A binder for this DUF4262 domain-containing protein from Bacteroidota has to satisfy two kinds of chemistry at once. The site offers a strand whose backbone can take hydrogen bonds, along with aromatic and aliphatic side chains that can be buried, but charged and polar groups lie among them and are costly to strip of water. Every structure and binding effect described here comes from computation, with no experimental measurement behind it.

Target sequence: MREQHKQDYFQQVDQNIRNHGYHITFVLADESPSYCYSTGIFKSFNIPEIFISSLPKNLSFDLVDSYVQLFKNAESIPLETKIPNLTSRFPVYLIEVPTPNLMDYALSSVRFYGSEEYKYLQIVYPDTKGNFPNEVGYNYDQEIMGIFKK

Starting binder sequence: RRTEEELEAIRERLAAFVEERAPEPVRPTFAAFVEERGEGRLALAYSFFYDPALRPEIERAAELVERFYRSV

Modelled complex:
Amino acid sequence: MREQHKQDYFQQVDQNIRNHGYHITFVLADESPSYCYSTGIFKSFNIPEIFISSLPKNLSFDLVDSYVQLFKNAESIPLETKIPNLTSRFPVYLIEVPTPNLMDYALSSVRFYGSEEYKYLQIVYPDTKGNFPNEVGYNYDQEIMGIFKK
Amino acid sequence: RRTEEELEAIRERLAAFVEERAPEPVRPTFAAFVEERGEGRLALAYSFFYDPALRPEIERAAELVERFYRSV
């Protein structure tokens, strides 16, 4: 029963990638924070996939779309520096995430690519006071899946 | 928090709810299903693609999912 639902899910992922270039999955919160991830951006545009921990669905949609539109034709993607124009609400960092760190999370990408050839970036956002996860007083539940040096 | 049986029941209700109420053409995009995490826990996931022409329909469908999930 779960196997059939999983197969139906993967067929929907494939259809969305064919029709629209990429697919976005939201995983609702349980014992862990919710998260969002893309599948297909790497194949379609040769830039990394996106992972976002804990942001609301609509904001996550906007951030993934903005990322694709801003960087799909870019020569490089800035890492280790604040990006002020992915959303008007706050600056973000894009950090590298080793593919193995997301294999238990981004199941659609594990199935779709069939290897570890794809890459992920995580969008790292600040709390209401403007503090990022490495700063004193940071108070959000954002899970950091890579190394955040700032 | 939730057991596997509770999550599967929620998944079935959520999928039916979205199928019945999501506006065309976003209904297939927001079909709910259970996605198993590698730590042996189940989590509910749903998926869509972003299409600016369907932004209001996508936002309404996402709100339906969230509202339903909060009610259970």
């Amino acid at each position: 029963m779960r196997e059939q639902h999983k197969q139906d899910y993967f067929q929907q992922v494939d259809q969305n990638i064919r029709n629209h270039g990429y697919h976005i999955t939201f995983v609702l919160a349980d014992e862990s924070p919710s998260y969002c991830y893309s599948t297909g951006i790497f194949k379609s545009f040769n830039i990394p996939e996106i992972f976002i921990s804990s942001l609301p669905k609509n904001l996550s949609f906007d951030l993934v779309d903005s990322y694709v539109q801003l960087f799909k034709n870019a020569e490089s993607i800035p890492l280790e520096t604040k990006i002020p124009n992915l959303t008007s609400r706050f600056p973000v960092y894009l950090i590298e995430v080793p593919t193995p760190n997301l294999m238990d999370y981004a199941l659609s990408s594990v199935r779709f690519y069939g290897s570890e050839e794809y890459k992920y970036l995580q969008i790292v956002y600040p709390d209401t006071k403007g503090n990022f996860p490495n700063e004193v007083g940071y108070n959000y539940d954002q899970e950091i899946m890579g190394i955040f040096k700032k | 928090r939730r057991t596997e049986e509770e999550l599967e029941a929620i998944r079935e209700r959520l999928a039916a709810f979205v199928e019945e109420r999501a506006p065309e053409p976003v209904r297939p995009t927001f079909a709910a299903f259970v996605e198993e995490r590698g730590e042996g826990r189940l989590a509910l996931a749903y998926s869509f693609f972003y299409d600016p022409a369907l932004r209001p329909e996508i936002e309404r469908a996402a709100e339906l999912v969230e509202r339903f999930y909060r009610s259970v």

The binder starts with its second strand paired to the target's at Phe26 and Leu28. Its first helix lies by target Arg2 and His5, and its second by target Lys57, Phe61 and Asp62. Each mutant carries replacements in the binder and is compared with the running best, initially this design.

A45Y enlarges a second-strand alanine that rests against target Val27. The mutant is predicted to bind much worse, and no reliable pose emerges. A tyrosine ring is probably too bulky so close to the paired strands.

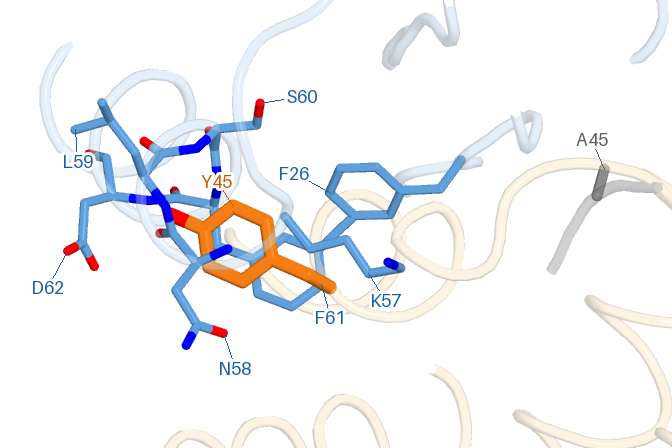
A45Y overlaid on the earlier pose near target Phe26, Lys57 and Phe61, with the old side chain gray, the new one orange and target residues blue. These views use one predicted model apiece and draw its polar contacts as dashes; the text counts only contacts that most of the models share.

F49L changes a loop phenylalanine that lies against target His20. This is expected to hurt badly. The complex cannot be placed with confidence, perhaps because leucine lacks the flat face that a ring presents to histidine.

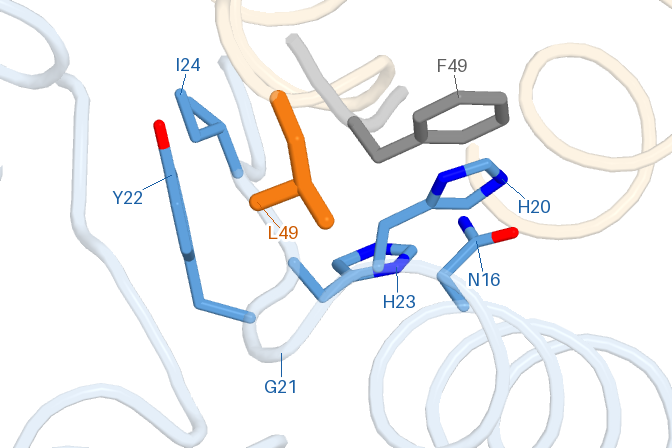
F49L overlaid on the earlier pose beside target Asn16, His20 and Tyr22.

In the first helix, E8V replaces a glutamate that only grazes target Arg2 and His5. The replacement is predicted to be strongly deleterious and leaves the pose uncertain. Such faint contacts do not explain the loss, though valine's poor fit to helices may contribute.

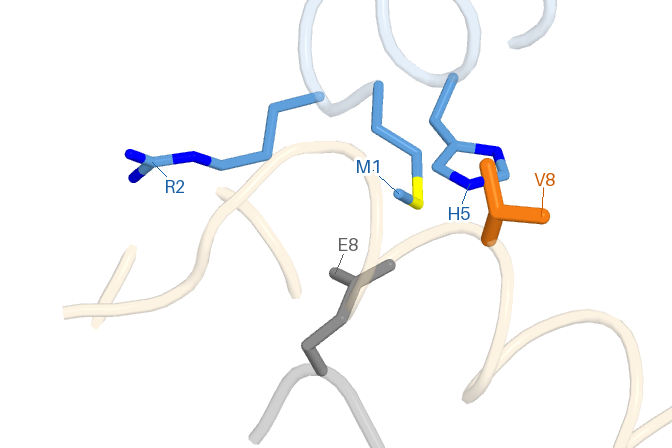
E8V overlaid on the earlier pose near target Met1, Arg2 and His5.

One turn along, R11Y removes an arginine that both hydrogen-bonds to target His5 and leans on it. Binding is predicted to diminish sharply. No dependable pose is found; a rigid ring may be unable to reproduce arginine's flexible reach.

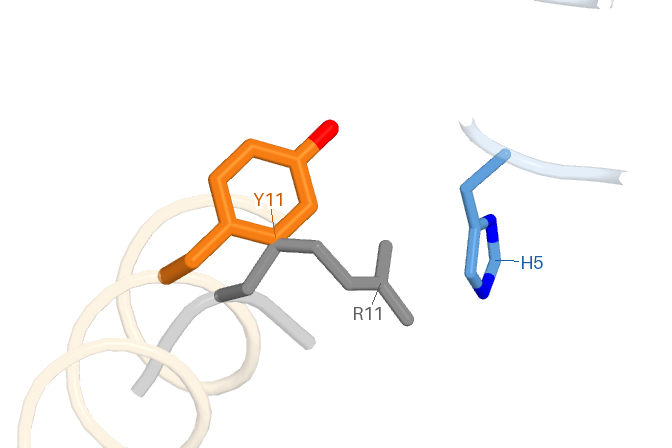
R11Y overlaid on the earlier pose next to target His5.

F33R exchanges a first-strand phenylalanine in contact with target Tyr9. The mutant is predicted to bind much better and becomes the running best. Arg33 lies along target Lys6, Tyr9 and Phe10, and its guanidinium may suit the two rings well enough to offset the lysine's like charge. Elsewhere, binder Phe49 reaches target Gln15 and binder Tyr50 gains a backbone hydrogen bond to target Asn16, while binder Arg11 leaves target His5.

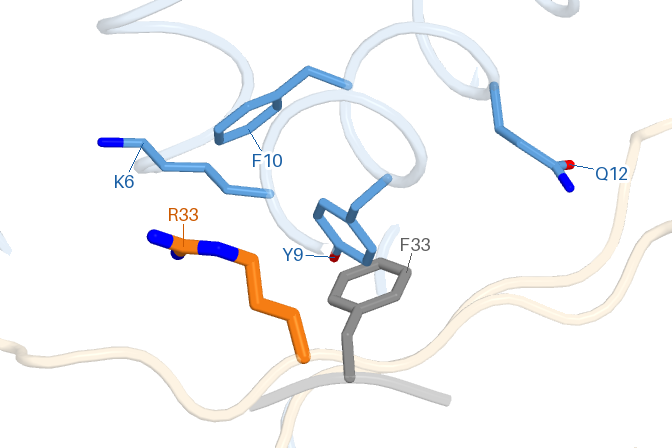
F33R with target Lys6, Tyr9, Phe10 and Gln12.

F30A trims a loop phenylalanine that just brushes target Gln12. It is predicted to be highly deleterious. Ala30 makes no lasting contact, and binder Phe49 and Tyr50 lose their packing on target Gln15 and Phe61, respectively. The ring may support the binder's own shape rather than touch the target.

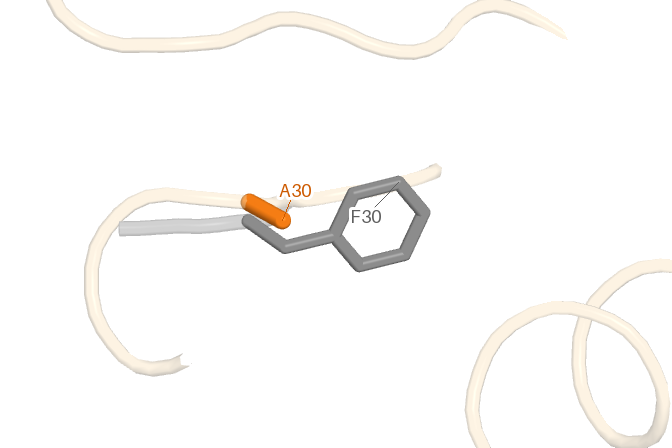
F30A, with no target residue close enough to be drawn.

A45Y is now made in the Arg33 background, where the alanine lightly touches target Tyr9 and Thr25 through Val27. The mutant is predicted to bind far worse. Tyr45 does settle against target Thr25 and Val27, but binder Arg37 loses target Tyr105. As before, bulk is the likely problem, and added contact need not mean a better fit.

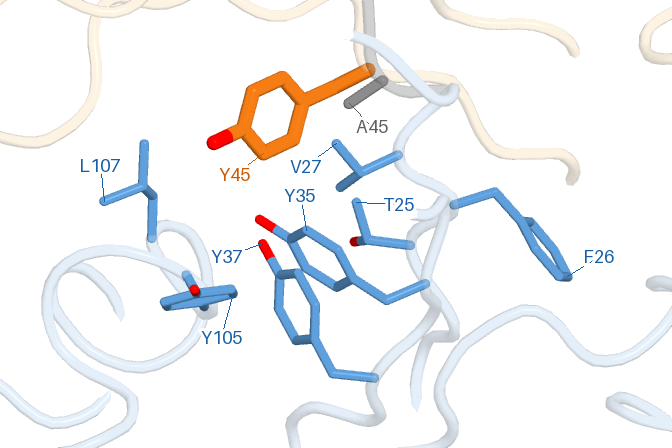
A45Y among target Thr25, Val27, Tyr35 and Tyr105.

V26I+F30A alters a loop valine with no steady target contact and the phenylalanine that skims target Gln12. The pair is expected to hurt. Ile26 stays clear of the target and Ala30 hardly reaches Gln12, while binder Phe49 and Tyr50 lose their links to target Gln15 and Asn16. The loss agrees with that of F30A alone, but the isoleucine's own effect is unclear.

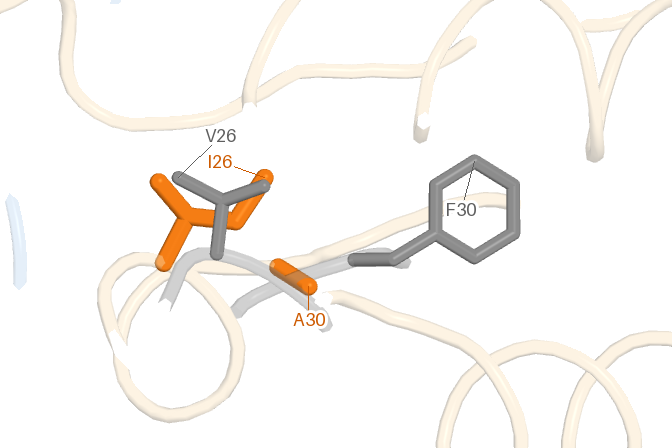
V26I+F30A, with no target residue near enough to appear.

R37K+Y46D changes an arginine resting on target Tyr105 and a tyrosine that covers target Phe26 and Leu28 while pairing with the Phe26 backbone. Together they are predicted to diminish binding greatly, and the model finds no convincing pose. A carboxylate against hydrophobic side chains is a plausible cause, although the lysine may share the blame.

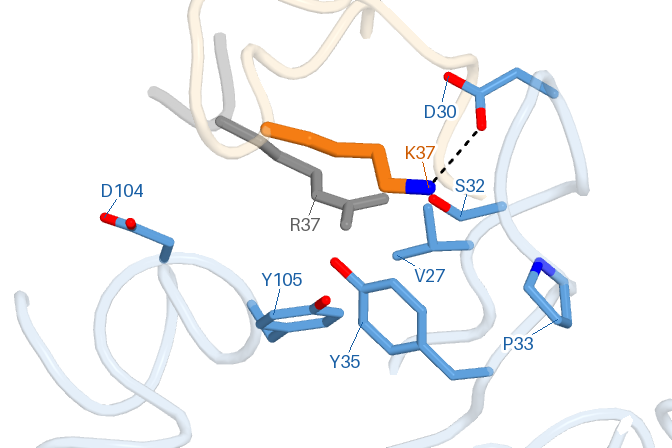
R37K near target Tyr35, Asp104 and Tyr105.

Y46L+Y50P replaces that same tyrosine and a loop tyrosine that touches target His20, Tyr22 and Phe61, hydrogen-bonds to Asp65, and makes backbone hydrogen bonds to Asn16 and His20. This mutant is predicted to bind worse. Leu46 keeps the strand pairing and contact with target Leu28 but no longer covers Phe26. Pro50 meets target Tyr22 and Ile24 without any of the old hydrogen bonds. Either loss could account for the result.

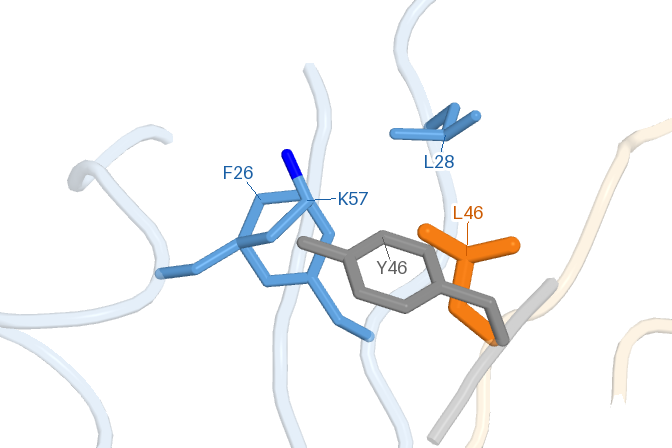
Y46L beside target Phe26, Leu28 and Lys57.

E59D shortens a second-helix glutamate lying against target Asn58. The replacement is predicted to be neutral and is not kept. Asp59 makes the same contact, suggesting that the length of an acid matters little here.

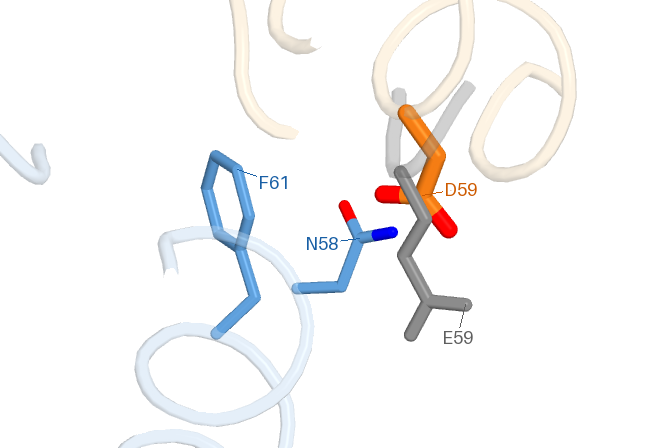
E59D with target Asn58 and Phe61.

R41L replaces a second-strand arginine that makes only glancing contact with target Glu31. It is expected to hurt severely, and the pose becomes unreliable. The contacts offer little explanation, though attraction to nearby target acids may be lost.

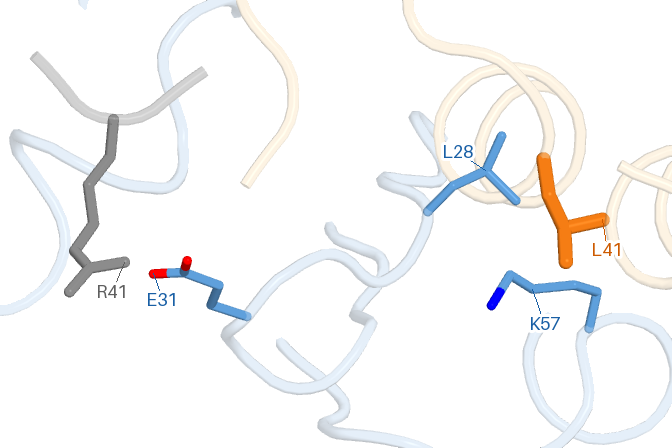
R41L overlaid on the earlier pose near target Leu28, Glu31 and Lys57.

R33E+S47G reverses the charge beside target Lys6, Tyr9 and Phe10 and removes a serine hydrogen-bonded to target His23. The combination is predicted to be deleterious. Glu33 hydrogen-bonds to target His5 and keeps Lys6 and Tyr9 but loses Phe10, and Gly47 scarcely touches the target strand. Relieving the like charge apparently does not make up for these losses, whose shares cannot be separated.

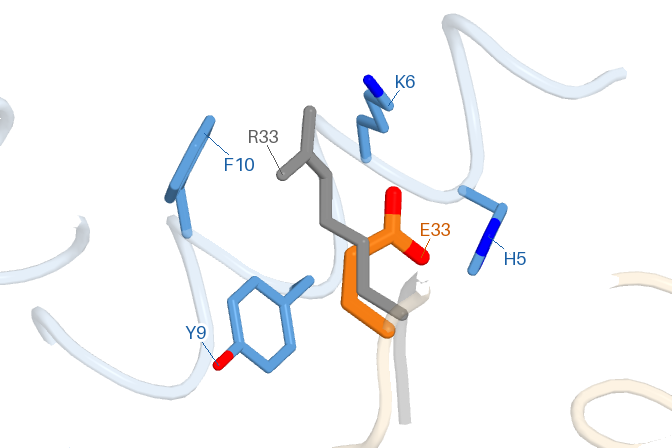
R33E with target His5, Lys6, Tyr9 and Phe10.

P28E+A61G changes a loop proline at the fringe of target Gln12 and a second-helix alanine with no regular target contact. The pair is predicted to boost binding and joins Arg33 in the running best. The pose shifts: binder Glu28 and Thr29 make backbone hydrogen bonds to target Gln12 and Asn16, respectively, while Gly61 still touches nothing on the target. Contacts with target Arg2, Tyr105 and Leu107 fall away. A freer loop may help, but neither replacement is tested alone.

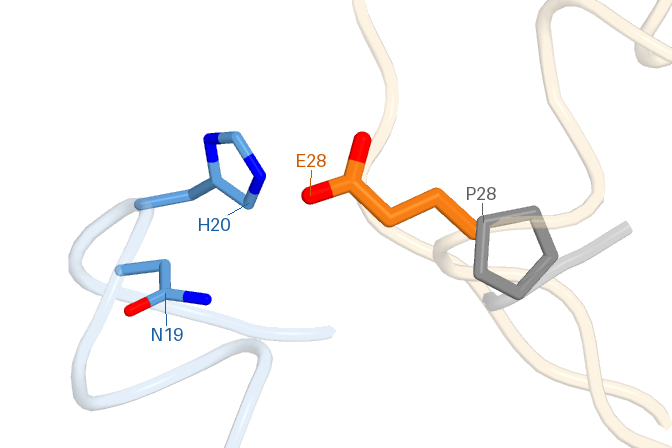
P28E near target Asn19 and His20, with the old binder overlaid on the new pose.

L42G+L44M alters two leucines whose backbones pair with target Asp30 and Leu28, respectively, the second also packing against Leu28. The mutant is predicted to bind much worse. Met44 preserves both interactions, whereas Gly42 loses its hydrogen bonds to target Asp30. Glycine may let the end of the strand fray, though an effect of methionine cannot be excluded.

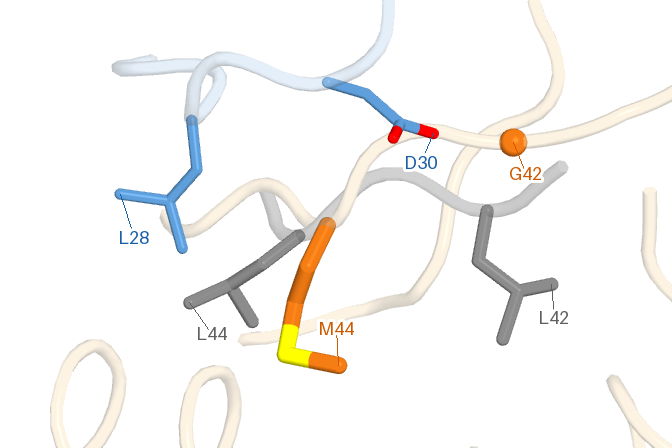
L42G+L44M alongside target Leu28 and Asp30.

E59L replaces the helix glutamate, which in this pose hydrogen-bonds to target Asn58 and packs against it. The change is predicted to be beneficial and is carried forward. Leu59 spans target Lys57, Asn58 and Phe61. Since swapping one acid for another made no clear difference, the gain probably comes from covering the ring and the lysine's aliphatic stem with a nonpolar group.

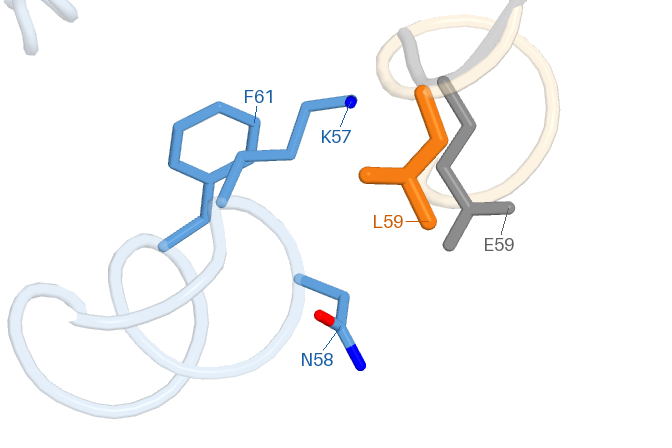
E59L with target Lys57, Asn58 and Phe61.

Y46E replaces the strand tyrosine, now paired with target Phe26 and lying against both Phe26 and Phe61. Binding is predicted to diminish steeply, with no trustworthy pose. As with the aspartate tried here, a charge between hydrophobic groups probably costs too much desolvation, and this time the replacement acts alone.

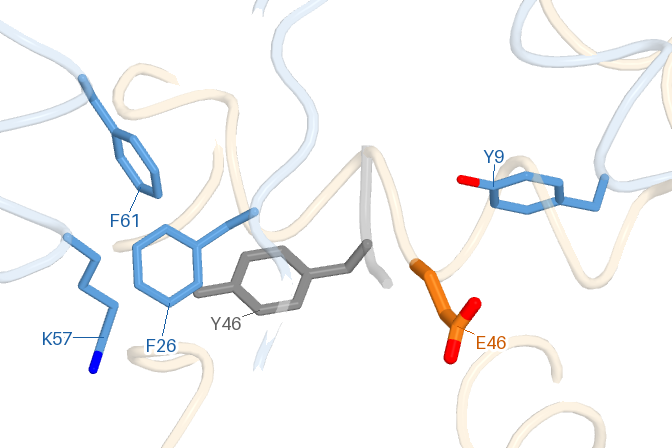
Y46E overlaid on the earlier pose near target Tyr9, Phe26, Lys57 and Phe61.

The best design overall is F33R+P28E+A61G+E59L. It is predicted to bind much better than the start, and its interface is modelled with confidence.

Final binder sequence: RRTEEELEAIRERLAAFVEERAPEPVRETFAARVEERGEGRLALAYSFFYDPALRPEILRGAELVERFYRSV

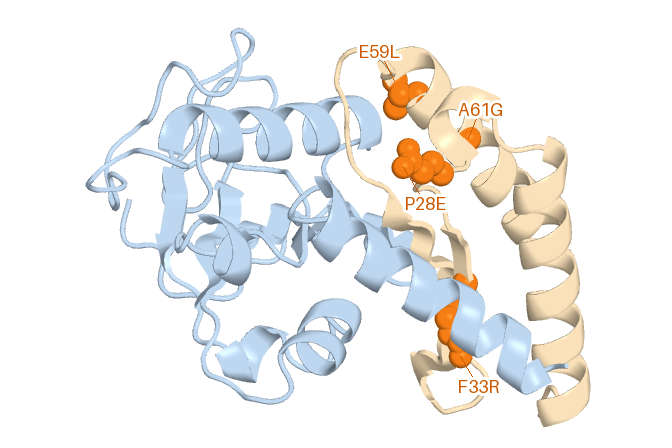
The final complex, with the target pale blue, the binder pale orange and the side chains that differ from the start as orange spheres.

The predictions favor a binder built around strand pairing, with the backbones of binder Leu42, Leu44, Tyr46 and Phe48 meeting target Asp30, Leu28, Phe26 and Ile24. Along and just beyond that strand, they favor a small residue at binder position 45, a ring at 46 over target Phe26 and Phe61, and another at 49 against target His20. Binder Tyr50 adds packing and a hydrogen bond, though its contribution is not isolated.

On one flank, arginine is preferred to phenylalanine at binder position 33, by target Tyr9 and Phe10, and the loop backbone at 28 and 29 reaches target Gln12 and Asn16. On the other, leucine is preferred to glutamate at binder position 59, by target Phe61. Salt bridges border it, from binder Arg55 to target Asp62 and from binder Glu63 and Glu66 to target Lys57.

In the binder, the predictions argue against acids at 46, tyrosine at 45 and probably glycine within the pairing strand. They also counsel care with binder Glu8, Arg11, Phe30 and Arg41, whose replacement is predicted to be costly despite their limited contact with the target.